# Mutating a nanobody against an Arm DNA-binding domain

Our target is an Arm DNA-binding domain-containing protein from Pseudomonadota.

Target sequence: MPLTNVEIKSAQPREKEYVMSDGAGLVVLIKPGGAKLWRYRYSMNGKKQKLSLGSYPEISLAQARVRAADARAKLAQGISPVRLS

Starting nanobody, numbered sequentially along the chain: QVQLVESGGGLVQAGDSLRLSCAASGRTSSLAVMAWFRQAPGKEREFVAAITWFLGTTYYADSVRGRFTISKDNAKNTVNLRMNSLKSEDTAIYYCAARTEPPLRERFSDKEYYYWGQGTQVTVSS

The two are predicted to dock like this:
Amino acid sequence: MPLTNVEIKSAQPREKEYVMSDGAGLVVLIKPGGAKLWRYRYSMNGKKQKLSLGSYPEISLAQARVRAADARAKLAQGISPVRLS
Amino acid sequence: QVQLVESGGGLVQAGDSLRLSCAASGRTSSLAVMAWFRQAPGKEREFVAAITWFLGTTYYADSVRGRFTISKDNAKNTVNLRMNSLKSEDTAIYYCAARTEPPLRERFSDKEYYYWGQGTQVTVSS
């Protein structure tokens, strides 16, 4: 189920870090210290990979979805979505 | 609202190189794709190149592949088009364009772009 802004804003830290999923590989990672980090999770060459997409709330849910779509498009071309220098 | 301003156009000779820049201002964090289009006199505006704002994935028209390079500079909020091995056929007004929706597939119609610059003239003499 897609995330809502209310769910992300109200998410509380726990003893261990945890994720909340928006679908299509996009998650928000909630750190014990309270940081909320956007990640795009995918598989390539049989290995699970993750790409940092920025921090909530500096990067909004809408912006995180755009960034995940960018990564998904690059992966669909057979190219690693790791950020290039 | 996003404002786009092109620069770097001019008169050059065939075989020369030229670098175009497009400066974006306003709500640039909402950008998803930036592109260059061009229009020669009496012709329809045609796609040249595009780059995705976050990951920098690039797309090129067949007519410029291997000669032109699109790049971005996040610190300056700019997109550049380096044009090498210029030909008289490259003579056109070059427009910067942008959209705020997810990356396009391989088809890049000018109707899919919402923000446009005023254009910069590139003239290639033989």

Every structure and binding effect we discuss is computed, and none is measured.

## 1. F54Y

The way I read the prediction, F54Y is a loss for binding. In the starting design, our first incumbent, Phe54 of CDR2 rests against the target's Leu53, Arg67, Asp70 and Arg83. Adding just a hydroxyl leaves the model unable to place the nanobody reliably, so we have no new contacts to explain why.

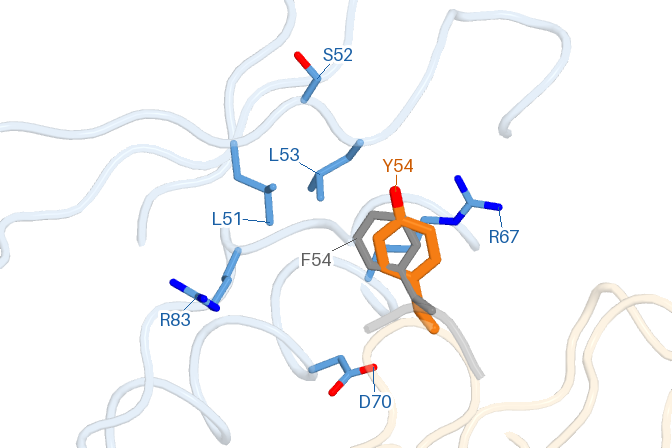
F54Y near target Leu53, Arg67, Asp70 and Arg83, with the old side chain gray, the new one orange and target residues blue. These views use one predicted model apiece and draw its polar contacts as dashes; only those that persist from model to model count as bonds in the text.

## 2. A32G/P102R

The calculation places A32G/P102R above the incumbent. Position 32, in CDR1, stops brushing the target's Val66, while position 102, in CDR3, trades packing on Ala69 for a faint touch on Val66.

The interesting part is that the whole nanobody shifts. Its Thr57, Thr58 backbone and Glu101 gain hydrogen bonds to target Asp70, Gln77 and Gln63, respectively, while its Ser29 releases Gln63 and its Phe54 releases Asp70. The benefit probably lies in this new seating, and we carry both mutations forward without knowing which is responsible.

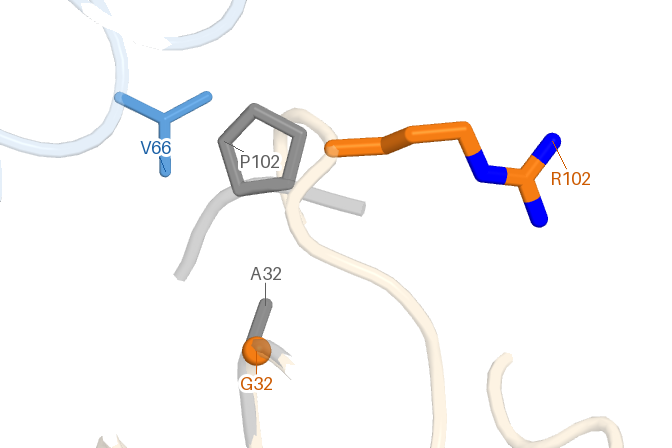
A32G/P102R near target Val66, with the old binder laid onto the new pose.

## 3. F54Y/Y59F

Introducing F54Y/Y59F is expected to lower binding. This time Tyr54 does settle, hydrogen-bonding to the backbone of the target's Ser52 and also engaging Arg83. But CDR2 position 59 loses its light touch on target Ala73 and Gln77, and our Thr58 loses its bond to Gln77. Gains at one end of the loop may be paid for at the other.

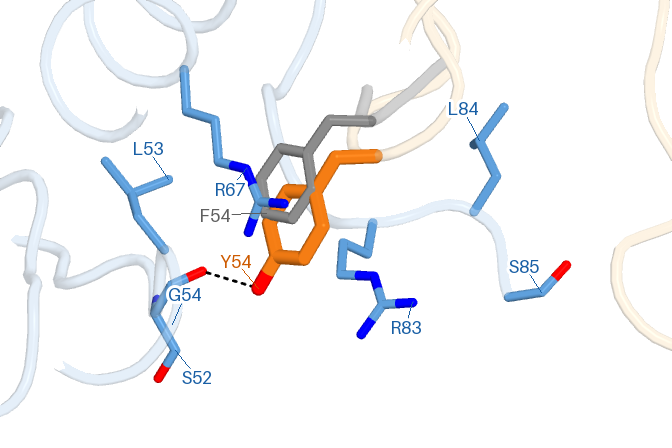
F54Y among target Ser52, Leu53, Arg67 and Arg83.

## 4. F54W/L55F

The F54W/L55F variant's predicted binding underperforms the incumbent. Leu55, in CDR2, packs against the target's Leu51, Asp70 and Ala71. Phenylalanine keeps those and adds Leu53, Pro81, Val82 and Arg83; Trp54 also reaches Arg83, and our framework Asn74 meets the target's tail. So there is more contact, which doesn't explain the loss. Perhaps the enlarged neighbors fit less comfortably.

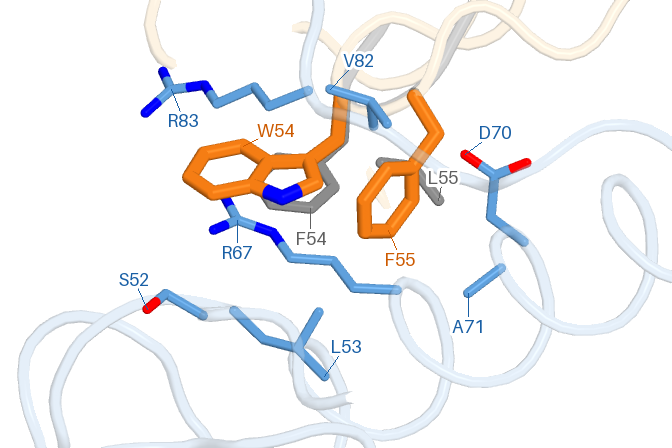
F54W/L55F among target Leu53, Arg67, Asp70, Ala71, Val82 and Arg83.

## 5. T52I/E101K

The T52I/E101K variant is modelled as a much weaker binder than the incumbent, with no dependable pose. Look at what we remove: Thr52, in CDR2, hydrogen-bonds to target Asp70, and Glu101, in CDR3, pairs with target Arg67 and bonds to Gln63. Isoleucine has no hydroxyl, and lysine brings positive charge toward an arginine. Either could be enough.

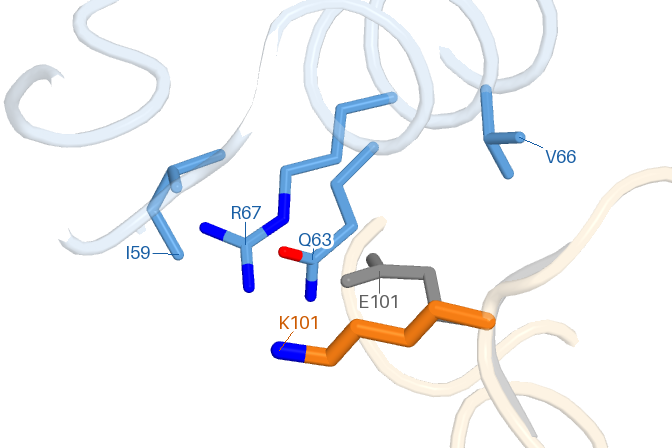
E101K near target Gln63, Val66 and Arg67, laid onto the earlier pose.

## 6. E101N

Once E101N is made, the predicted interaction is undermined. Shorter and uncharged, Asn101 only grazes the target's Ala62, Gln63 and Val66. The Arg67 salt bridge and Gln63 hydrogen bond are gone, and CDR2's contacts rearrange too. I infer that polarity alone is insufficient here, and that glutamate's reach, charge or both matter.

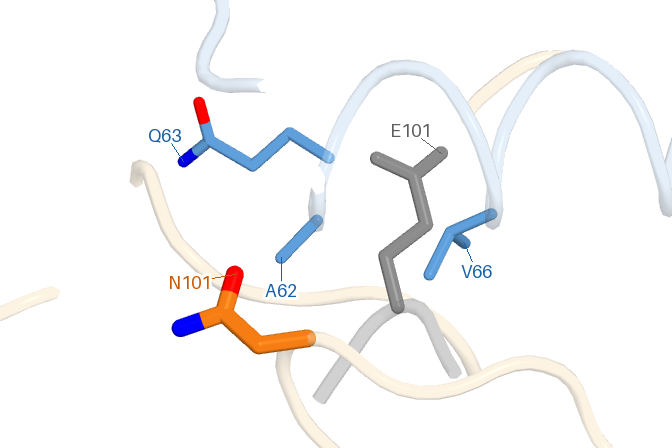
E101N near target Ala62, Gln63 and Val66, with the old binder laid onto the new pose.

## 7. G56K/Y59F

As I see it, G56K/Y59F is a non-event for predicted binding. Lys56, in CDR2, skims the target's Lys74 and Ser85, hardly more engaged than glycine. Phe59 packs on target Ala73, and our Leu55 backbone gains a bond to Asp70. Unless the mutations offset each other, the hydroxyl of Tyr59 looks dispensable. We keep the incumbent.

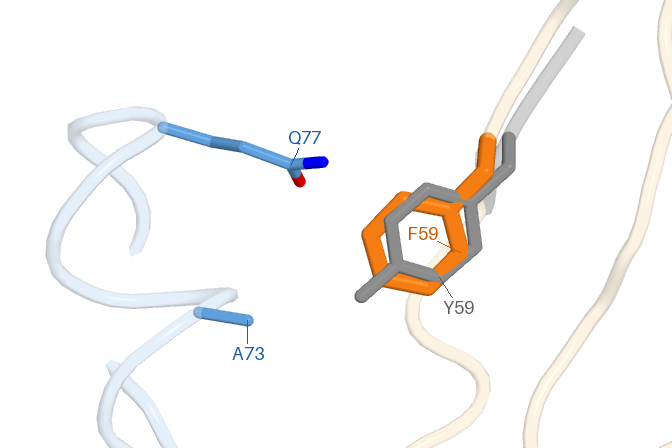
Y59F beside target Ala73 and Gln77.

## 8. F54R/L55D

Modelling puts F54R/L55D far below the incumbent, and finds no convincing pose. Both hydrophobic side chains become charged. Arginine replaces a ring lying against the target's Arg67, and aspartate replaces a leucine lying against its Asp70. Like charges meeting and lost packing are both plausible causes.

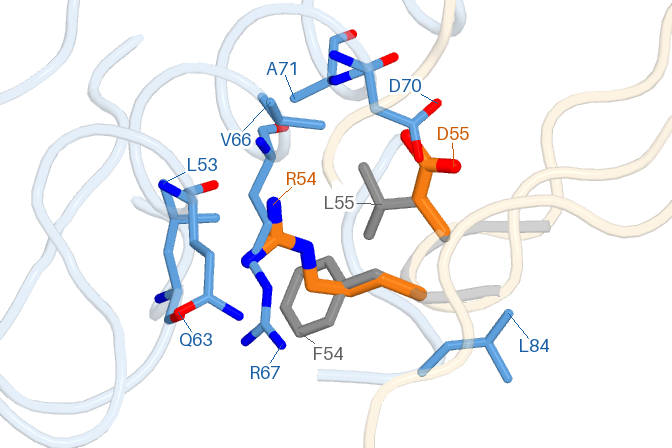
F54R/L55D near target Leu53, Arg67, Asp70 and Ala71, laid onto the earlier pose.

## 9. L55K/T58N

Introducing L55K/T58N is predicted to lower binding sharply, again without a trustworthy pose. You might expect lysine to suit the target's Asp70, but Leu55 also touches its nonpolar Leu51 and Ala71, where burying a charge would be costly. Thr58 bonds to target Gln77 through its backbone, which asparagine could also do. So I suspect position 55, though the pair cannot prove it.

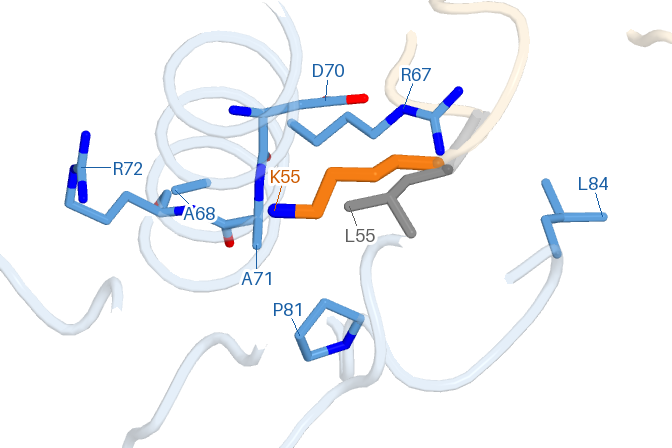
L55K near target Asp70, Ala71 and Pro81, laid onto the earlier pose.

## 10. F54S/E101L

In the computation, F54S/E101L badly underperforms the incumbent and has no settled pose. Serine is too small to replace the ring's packing on target Leu53 and Arg67, and leucine can offer neither a salt bridge to Arg67 nor a side-chain hydrogen bond to Gln63. We have probably loosened the grip of CDR2 and CDR3 at once.

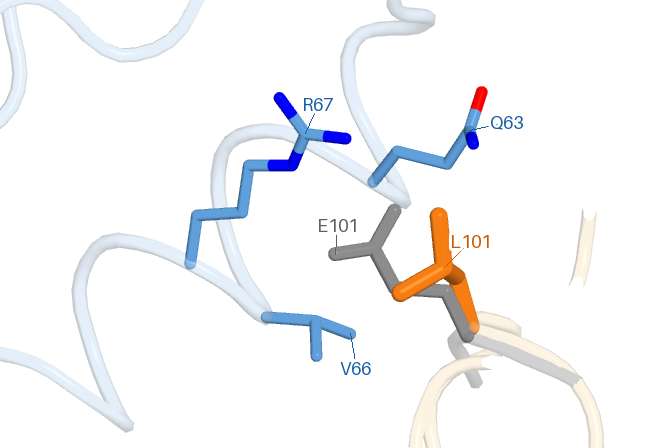
E101L near target Gln63, Val66 and Arg67, laid onto the earlier pose.

## 11. F54I

The F54I variant is a weaker predicted binder than the incumbent. Isoleucine packs against the target's Arg67 and Arg83 but misses Leu53. Being hydrophobic is apparently not enough: a flat ring reaches farther than this branched side chain, and can lie along an arginine.

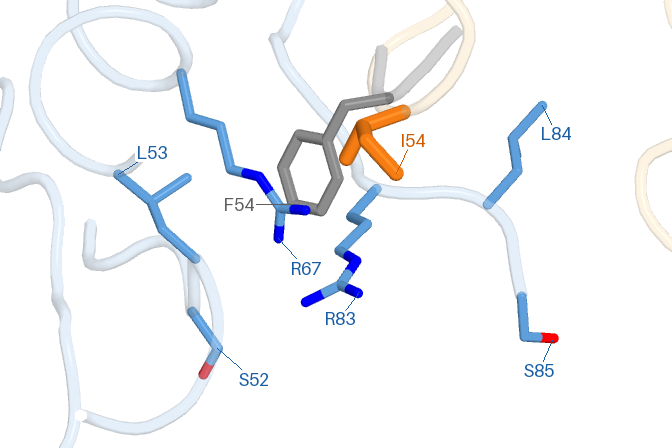
F54I among target Leu53, Arg67 and Arg83.

## 12. E101G

With E101G in place, the modelled interaction is severely undermined. Glycine gives up the bonds to target Arg67 and Gln63, and merely brushes Val66. The nanobody shifts: its Phe54 and Leu55 backbones bond to target Asp70, but its Thr57, Thr58 and Pro103 lose their holds on Asp70, Gln77 and Val66. That suggests Glu101 helps position the whole interface.

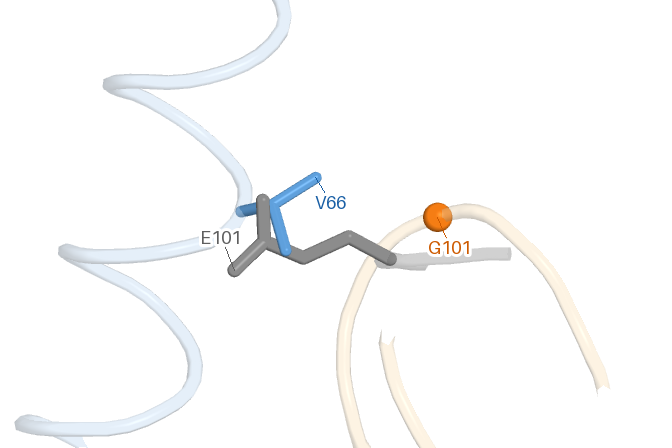
E101G near target Val66, with the old binder laid onto the new pose.

## 13. G56Q

To my eye, G56Q is a predicted gain for binding. Glycine only skirts the target's Lys74 and Leu84, whereas glutamine packs against Leu84 and hydrogen-bonds to its backbone. Lysine here, in variant 7, made only glancing contact, so a neutral amide seems to suit this spot better than length alone. This becomes our incumbent.

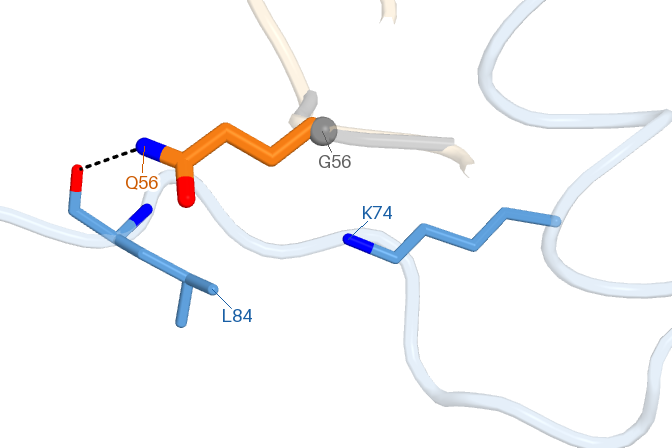
G56Q beside target Lys74 and Leu84.

## 14. L55Y

The prediction places L55Y well below the incumbent by a large margin. Leu55 now sits among the target's Leu51, Asp70, Ala71, Pro81 and Arg83, and tyrosine there yields no reliable pose. Phenylalanine at least docked in variant 4, though with a different neighbor, so this site may tolerate bulk poorly and polar bulk even less.

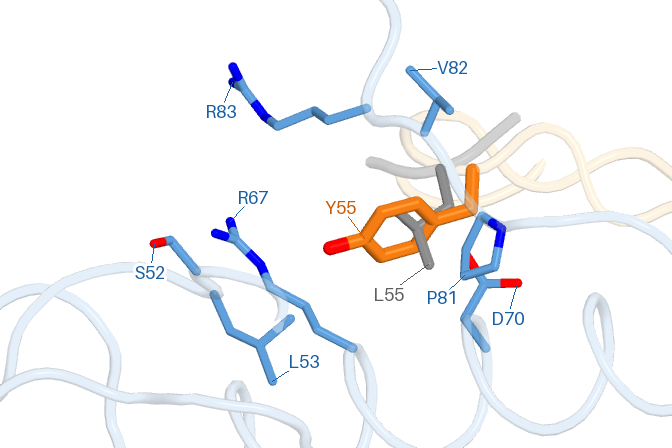
L55Y near target Leu53, Asp70, Pro81 and Arg83.

## 15. F54I

Introducing F54I alongside Gln56 is expected to lower binding. Phenylalanine here spans the target's Leu53, Arg67 and Arg83, and isoleucine keeps only Arg83. Seeing this loss in a second background strengthens the case for the ring's shape.

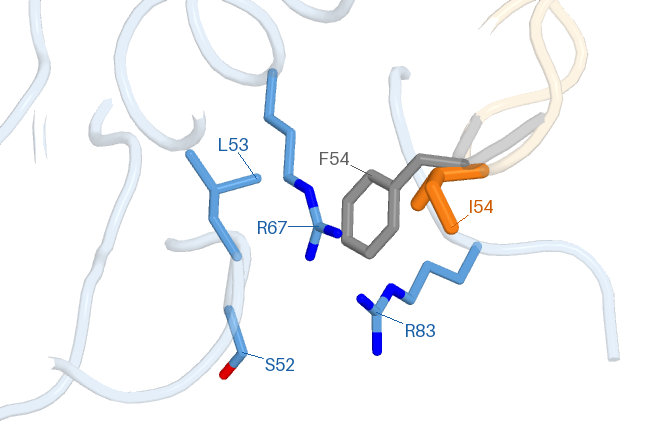
F54I near target Leu53, Arg67 and Arg83.

## 16. F54K

The F54K variant's computed binding falls far short of the incumbent's, and its pose is uncertain. We remove the ring and put a positive charge where it lay against target Arg67 and Arg83. Repulsion on top of lost packing would explain why lysine fares worse than isoleucine.

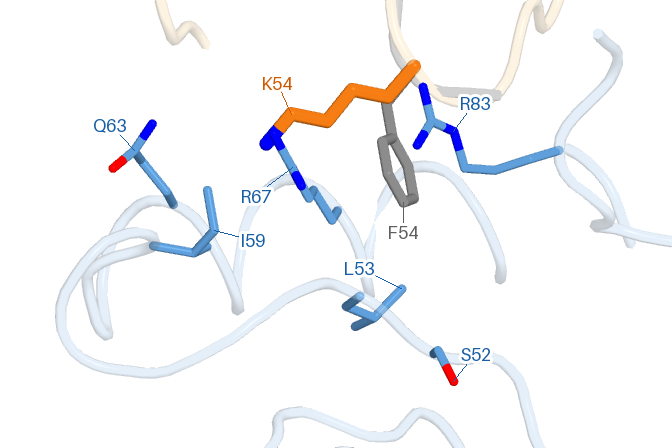
F54K near target Leu53, Arg67 and Arg83, laid onto the earlier pose.

## 17. V33I/T58L

The V33I/T58L variant is predicted to be a stronger binder than the incumbent. Position 33, in CDR1, has no lasting target contact before or after. Thr58's bond to target Gln77 has faded in the incumbent, and Leu58 restores it through the backbone, while our Asn74 gains a bond to the backbone of target Ser85. The effect is probably indirect, perhaps through loop shape, and we cannot divide the credit. Both mutations stay.

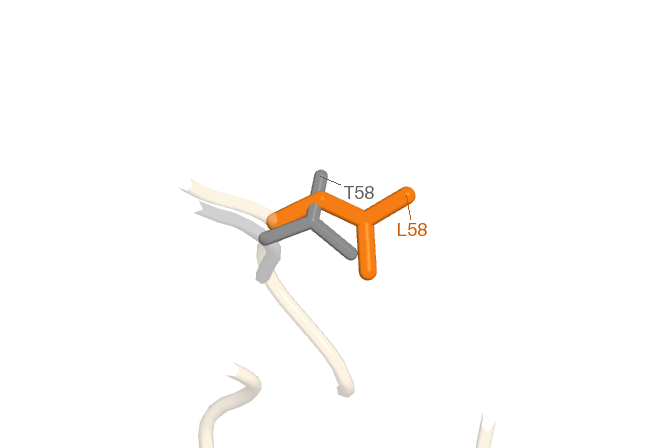
T58L, with no target residue close enough to be drawn.

## 18. Y59F/R102N

Once Y59F/R102N is made, the predicted interaction is greatly weakened. The direct changes are small: Phe59 still grazes target Gln77, and position 102 brushes Ala69 instead of Val66. Elsewhere, despite new contacts from our Leu55 and Leu104, Glu101 loses its bond to target Gln63 and our Asn74 leaves Ser85. Since Y59F was tolerated in variant 7, I lean toward the loss of Arg102 as the cause.

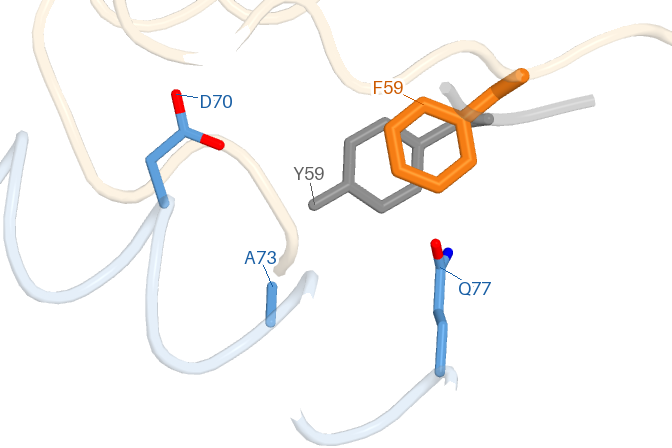
Y59F near target Asp70, Ala73 and Gln77.

## 19. Y59H/R102L

I read Y59H/R102L as a large loss for predicted binding. His59 has no stable target contact, and Leu102 brushes Val66 much as arginine does. Our Ser29 gains a backbone bond to target Arg67, but our Leu58, Asn74 and Glu101 lose their bonds to Gln77, Ser85 and Gln63. Arg102 may support the pose indirectly, although position 59 changes here too.

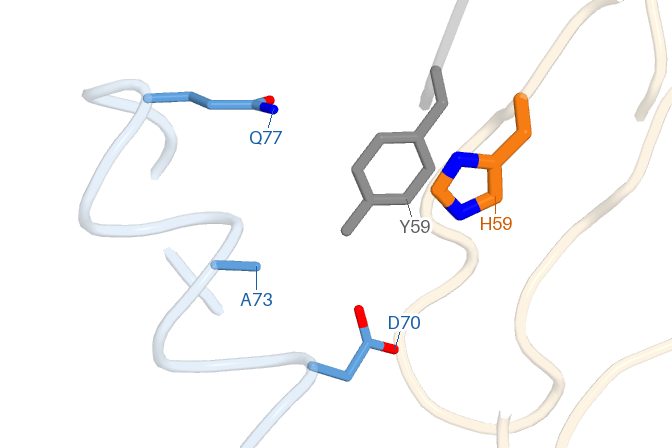
Y59H near target Asp70, Ala73 and Gln77.

## What this target asks of a binder

The best design is variant 17, carrying A32G/V33I/G56Q/T58L/P102R. It has a confidently modelled interface and is predicted to bind far better than the start.

Final sequence: QVQLVESGGGLVQAGDSLRLSCAASGRTSSLGIMAWFRQAPGKEREFVAAITWFLQTLYYADSVRGRFTISKDNAKNTVNLRMNSLKSEDTAIYYCAARTERPLRERFSDKEYYYWGQGTQVTVSS

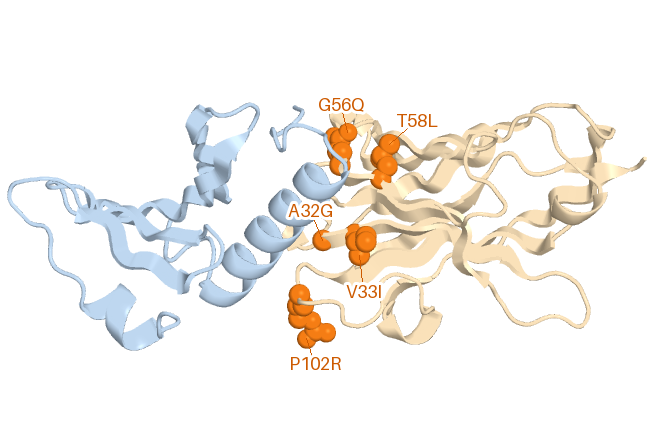
The final complex, target pale blue and binder pale orange, with side chains that differ from the start as orange spheres.

The predictions favor a hydrophobic pair in CDR2: phenylalanine at 54, against the target's Leu53, Arg67 and Arg83, and leucine at 55, against its Leu51, Asp70 and Ala71. In CDR3 they favor glutamate at 101, bonding to target Arg67 and Gln63, with Pro103 resting on Val66.

Around that core, the nanobody's Thr52 and Thr57 supply hydrogen bonds to target Asp70, its backbone at 58 holds Gln77, and its Gln56 and Asn74 engage the tail at Leu84 and Ser85. Gly32, Ile33, Leu58 and Arg102 are worth keeping in the binder, though none was tested alone.

The predictions argue against charge, extra bulk or polar groups at binder positions 54 and 55, against dropping the ring at 54 or the acid at 101, and against replacing Tyr59 and Arg102 together. Here they favor a side chain that fits and preserves the surrounding hydrogen bonds over one that simply touches more of the target.